# Side-chain changes in a minibinder for a bacterial DUF736 protein

The target is a bacterial DUF736 domain-containing protein, possibly a single domain of it, and the binder is a helical minibinder of 79 residues. All structures and binding effects described here are calculated, and none is measured.

Target sequence: MPVIGTFSAVNNGYAGIFHTLSTNAPIRFLANDRKETESAPDFRIVHGNTEIGAAWRKTRKGSEQTYLRVRIDDPSWPQPIWAILLEATEDDVVRLIWRRDKPEGA

Starting design: SEAELEAFLQRMVSKLYANMSGADQRQFMRAVRRARRSGELNMANFDDEDDIIVFMYRLMSKNGFSQAKIERLFAAADQ

The binder sits on the target mainly through its third and fourth helices. On helix 3, Ile53, Val54 and Tyr57 cover a largely nonpolar strand surface formed by the target's Tyr67, Ile84, Leu86 and Ile97. Just before them, the binder's Asp48, Glu49 and Asp50 pair with a basic patch comprising the target's Lys58, Arg69 and Arg99. On helix 4, Gln67 and Glu71 meet the target's Arg95, while Phe74, Ala75 and the nearby Asp78 lie along the target's N-terminus.

Each trial makes one mutation in the template, meaning the best design so far, and is judged against it.

## Trial 1: aspartate 78 to tyrosine

Changing aspartate 78 to tyrosine is predicted to weaken binding. The aspartate, in the loop after helix 4, touches the target's Met1 and hydrogen-bonds to its backbone. Tyrosine gives up both contacts and rests against the target's Arg100, apparently a poor exchange. The template is unchanged.

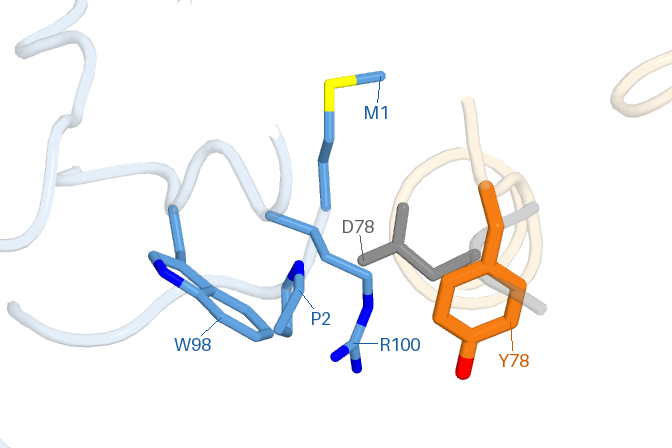
Aspartate 78 to tyrosine, with the old side chain gray, the new one orange and the target's Met1, Pro2, Trp98 and Arg100 blue. Throughout, dashed lines are the polar contacts of just the one model drawn; the description keeps to bonds found in a majority of the models.

## Trial 2: glutamate 40 to leucine

Glutamate 40 to leucine leaves computed binding about the same. This loop glutamate only grazes the target's Arg60, and leucine finds no lasting partner, so little seems to be at stake. The mutation is not kept.

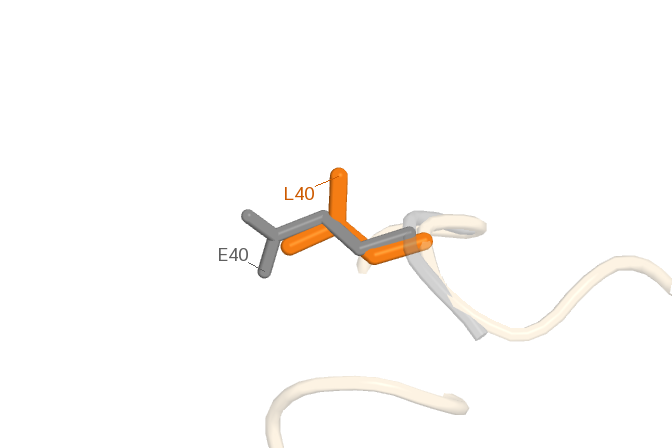
Glutamate 40 to leucine, with no target residue near enough to show.

## Trial 3: alanine 44 to tyrosine

The predicted effect of alanine 44 to tyrosine is neutral. The loop alanine hardly reaches the target's Lys61. The mutant hydrogen-bonds to that lysine through its backbone, but the ring gains no packing, and the template keeps alanine.

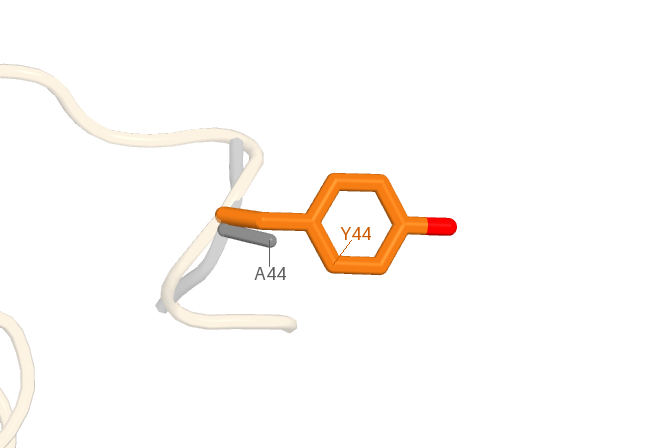
Alanine 44 to tyrosine, with no target residue in drawing range.

## Trial 4: aspartate 50 to tyrosine

With aspartate 50 changed to tyrosine, predicted binding holds level. The helix 3 aspartate forms salt bridges with the target's Arg69 and Arg99 and lies against Tyr67, Ile84 and Pro103. Tyrosine retains only Ile84. New contacts, from the binder's Phe8 to the target's Arg99 and from the binder's Asp47 to the target's Lys58, may compensate. Aspartate stays.

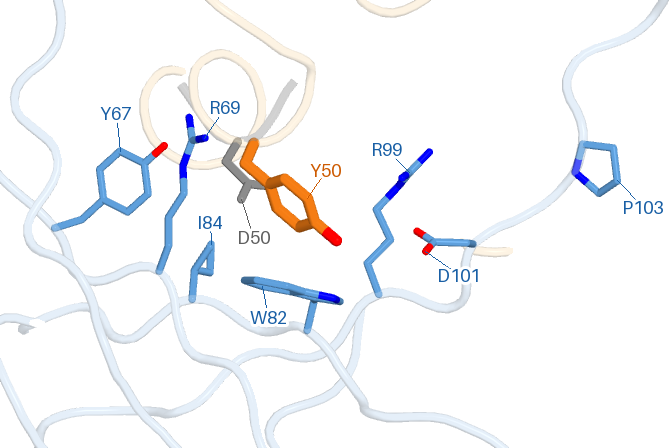
Aspartate 50 to tyrosine among target residues including Tyr67, Arg69, Ile84 and Arg99.

## Trial 5: phenylalanine 74 to lysine

Phenylalanine 74 to lysine gives a far poorer predicted binder and is dropped. On helix 4, the phenylalanine packs against the target's Met1, and their backbones share a hydrogen bond. Lysine still touches Met1, but that bond disappears, as does the contact between the binder's Ala75 and the target's Pro2. A flexible, charged chain probably supports the N-terminus less well than a nonpolar ring.

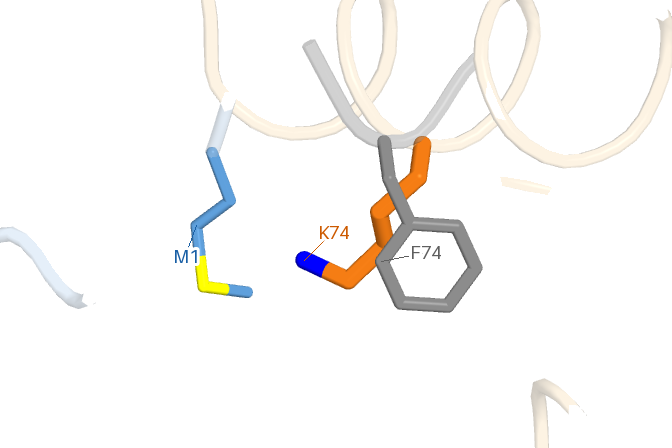
Phenylalanine 74 to lysine beside the target's Met1.

## Trial 6: isoleucine 53 to valine

The calculation is indifferent to isoleucine 53 to valine. Both helix 3 side chains touch the target's Met1, Ile84 and Arg99, so the smaller branched residue seems sufficient. Isoleucine remains in the template.

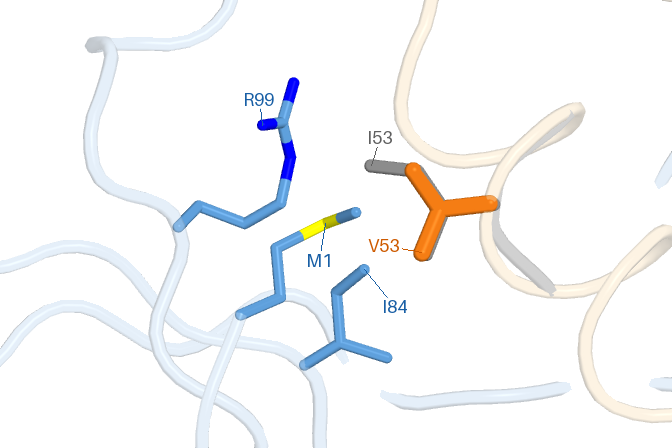
Isoleucine 53 to valine with the target's Met1, Ile84 and Arg99.

## Trial 7: serine 66 to proline

Serine 66 to proline makes no appreciable difference to computed binding. The serine, in the loop before helix 4, merely brushes the target's Glu90, and proline has no persistent contact. The mutation is set aside.

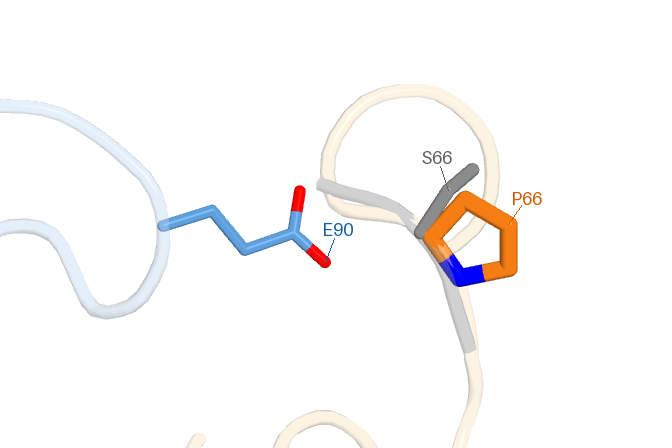
Serine 66 to proline near the target's Glu90.

## Trial 8: phenylalanine 74 to glutamate

Computed binding goes down with phenylalanine 74 to glutamate. Unlike lysine, glutamate preserves the backbone hydrogen bond to the target's Met1 as well as the packing, which may explain its smaller penalty. The binder's Ala75 again loses the target's Pro2. Since both charges are disfavored, the site appears to prefer a nonpolar side chain, and phenylalanine stays.

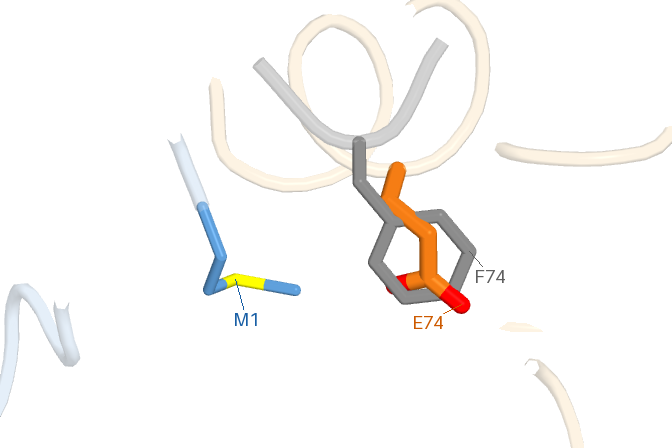
Phenylalanine 74 to glutamate next to the target's Met1.

## Trial 9: tyrosine 57 to valine

Tyrosine 57 to valine is disfavored by the calculation. From helix 3, the tyrosine spans the target's Leu86 and Ile97, whereas valine reaches only Leu86. The shorter side chain probably leaves part of this nonpolar patch uncovered, and it is not adopted.

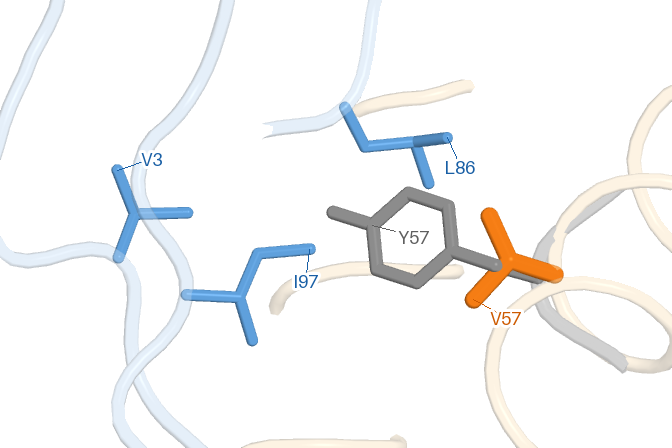
Tyrosine 57 to valine facing the target's Val3, Leu86 and Ile97.

## Trial 10: serine 61 to aspartate

After serine 61 to aspartate, predicted binding is essentially unchanged. The helix 3 serine hydrogen-bonds to the target's Thr89, while aspartate simply rests against it. That bond therefore seems to contribute little. The template stands.

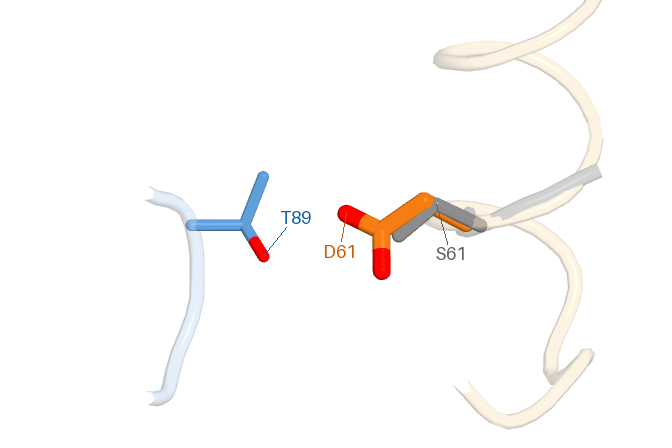
Serine 61 to aspartate beside the target's Thr89.

## Trial 11: aspartate 78 to lysine

Aspartate 78 to lysine has a negative predicted effect and is discarded. Lysine loses the aspartate's contacts with the target's Met1 and finds no stable replacement. Neither lysine nor tyrosine keeps the hydrogen bond, which suggests that a short acidic side chain suits this spot near the target's N-terminus and Arg100.

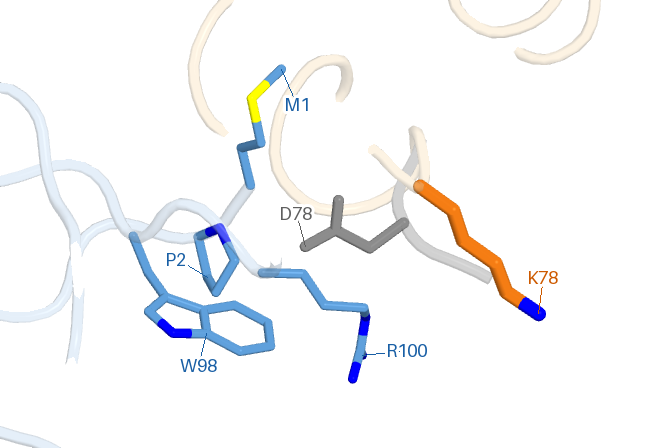
Aspartate 78 to lysine with the target's Met1, Pro2, Trp98 and Arg100.

## Trial 12: tyrosine 57 to arginine

Tyrosine 57 to arginine is predicted to weaken binding sharply. Arginine reaches the target's Leu86 and Ile97 as tyrosine does, but it brings a positive charge close to the target's Arg95. Repulsion, together with the cost of placing a charge on a nonpolar patch, is the likely cause. The template keeps tyrosine.

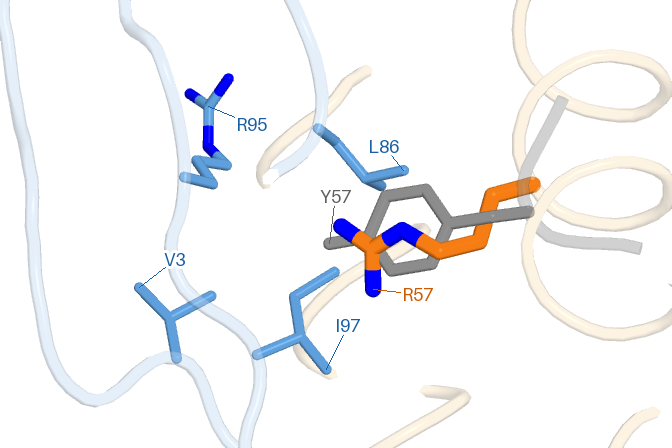
Tyrosine 57 to arginine among the target's Val3, Leu86, Arg95 and Ile97.

## Trial 13: phenylalanine 46 to leucine

Computed binding stays about level with phenylalanine 46 to leucine. Either loop residue lies against the target's Arg60, so an aromatic ring appears unnecessary there. The mutation is not carried forward.

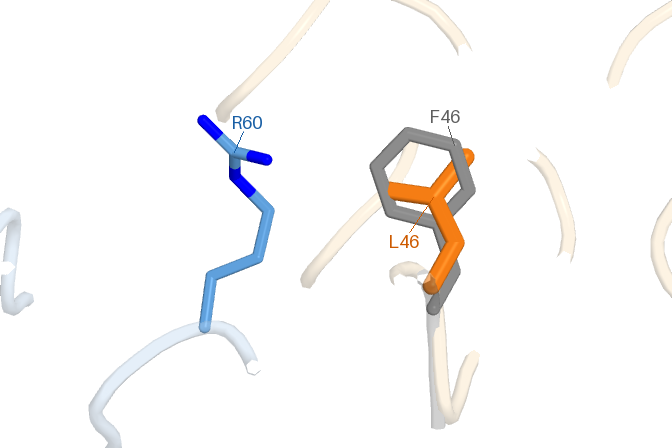
Phenylalanine 46 to leucine against the target's Arg60.

## Trial 14: glutamine 67 to lysine

Glutamine 67 to lysine yields a poorer predicted binder. The helix 4 glutamine leans on the target's Arg95, and its backbone hydrogen-bonds to the target's Glu90. Lysine trades that bond for one to the target's Thr89 and stays against Arg95, where a second positive charge is probably unwelcome. It is not retained.

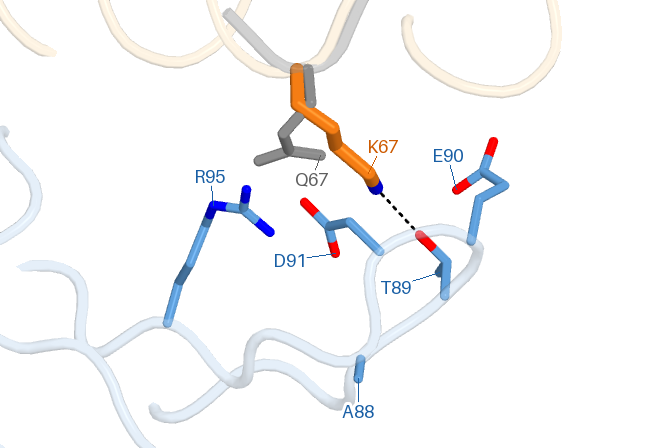
Glutamine 67 to lysine near target residues including Thr89, Glu90 and Arg95.

## Trial 15: tyrosine 57 to tryptophan

Tyrosine 57 to tryptophan is predicted to strengthen binding, and this design becomes the template. Tryptophan keeps the contacts with the target's Leu86 and Ile97 and extends to Arg95. Its broad, uncharged ring plausibly supplies the coverage that valine lacks without the repulsion that arginine brings. The gain comes even though the binder's Ser61 loses its hydrogen bond to the target's Thr89.

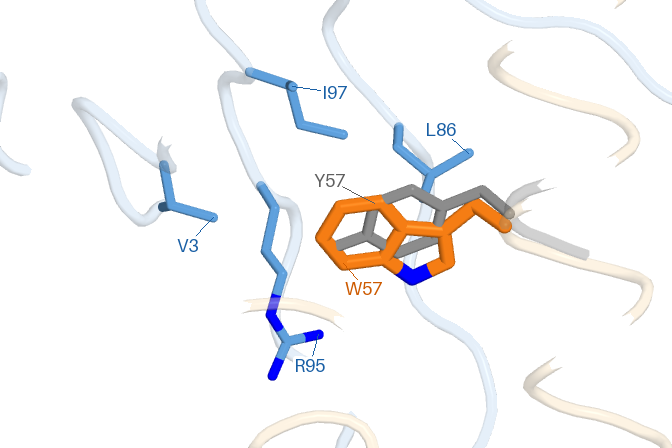
Tyrosine 57 to tryptophan with the target's Val3, Leu86, Arg95 and Ile97.

## Trial 16: asparagine 45 to aspartate

Asparagine 45 to aspartate has a neutral predicted effect on the new template. The loop asparagine skims the target's Arg60 and Lys61. Aspartate settles against Lys61 but forms no salt bridge despite the opposite charges, and it is not kept.

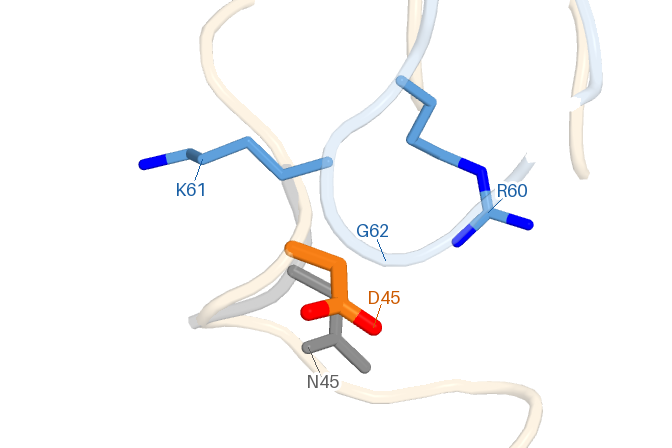
Asparagine 45 to aspartate near the target's Arg60, Lys61 and Gly62.

## Trial 17: glutamine 67 to methionine

Computed binding goes up with glutamine 67 to methionine, which joins Trp57 in the template. In the Trp57 design, glutamine touches the target's Glu90 and Arg95 and hydrogen-bonds to the latter. Methionine forgoes that bond and packs against the target's Thr89 and Arg95. Being long like lysine but uncharged, it probably suits the hydrocarbon parts of those side chains. Shifts elsewhere may also help, such as the binder's Met12 now meeting the target's Met1.

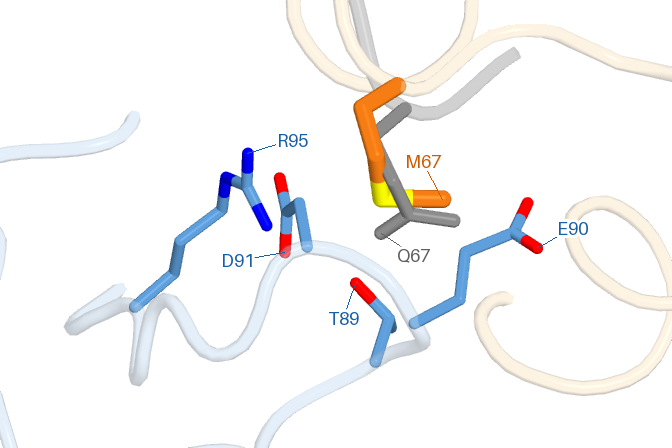
Glutamine 67 to methionine among the target's Thr89, Glu90, Asp91 and Arg95.

## Trial 18: valine 54 to isoleucine

The calculation disfavors valine 54 to isoleucine. The helix 3 valine contacts the target's Gln65, Tyr67 and Leu86, and isoleucine adds Ile84, while the binder's Met67 loses the target's Thr89. The extra bulk may shift the binder slightly, although the contacts do not clearly explain the result. Valine stays.

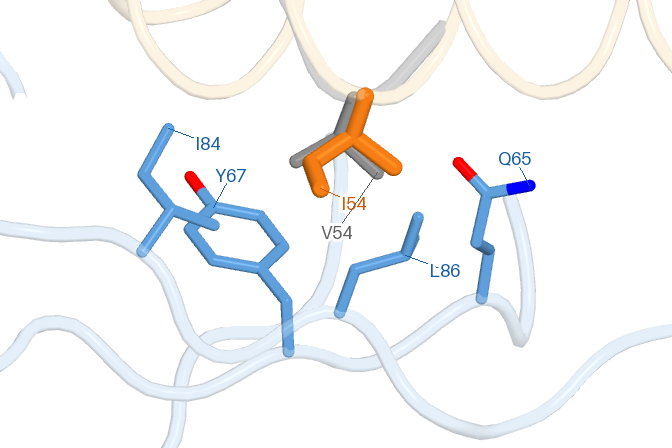
Valine 54 to isoleucine against the target's Gln65, Tyr67, Ile84 and Leu86.

## Trial 19: phenylalanine 55 to tyrosine

Phenylalanine 55 to tyrosine is neither a better nor a poorer predicted binder. Both rings on helix 3 rest on the target's Arg60, and the added hydroxyl makes no new bond to the target. The template keeps phenylalanine.

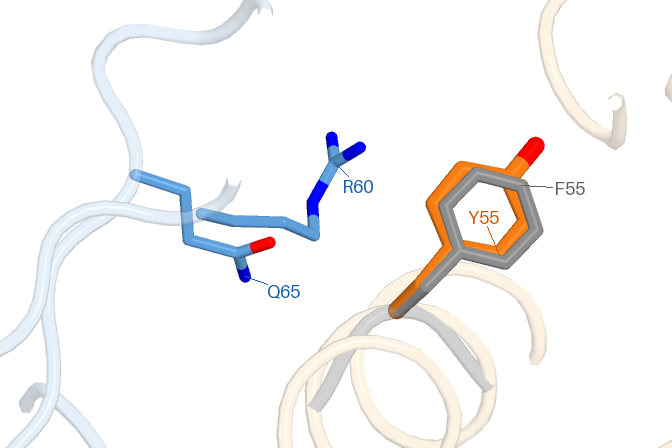
Phenylalanine 55 to tyrosine with the target's Arg60 and Gln65.

## The resulting design

The best design carries tyrosine 57 to tryptophan and glutamine 67 to methionine. It is a better predicted binder than the start, and its interface is modelled with confidence.

Final design: SEAELEAFLQRMVSKLYANMSGADQRQFMRAVRRARRSGELNMANFDDEDDIIVFMWRLMSKNGFSMAKIERLFAAADQ

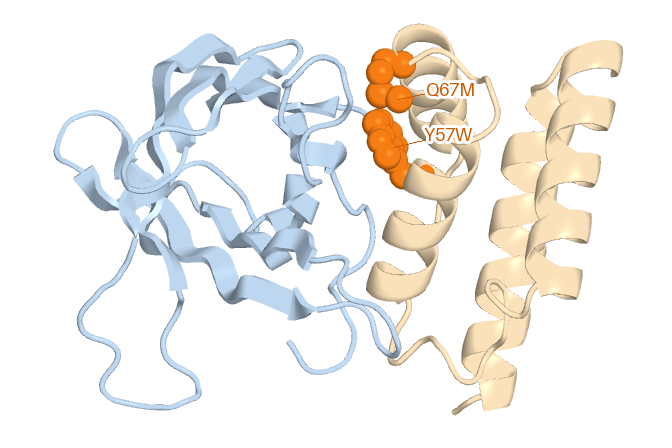
The final complex, with the target pale blue, the binder pale orange and the side chains that differ from the start as orange spheres.

## What this target wants from a binder

The predictions favor large, uncharged side chains around the target's Leu86, Ile97 and Arg95. Binder position 57 does best with a broad aromatic ring, and position 67 with a long nonpolar chain. At position 54, valine is preferred to the larger isoleucine, while position 53 accepts either.

Along the target's N-terminus, the predictions favor keeping the binder's Phe74 against Met1 and an aspartate at position 78, which in the final model pairs with the target's Arg100. The binder's acidic residues 47 to 51 complement the target's basic patch, although Asp50 can be replaced without a predicted loss. The substitutions tried at binder positions 40, 44, 45, 46, 55, 61 and 66 change little.

The calculations argue against positive charge beside the target's Arg95, a small side chain at binder position 57, either charge at position 74, and tyrosine or lysine at position 78.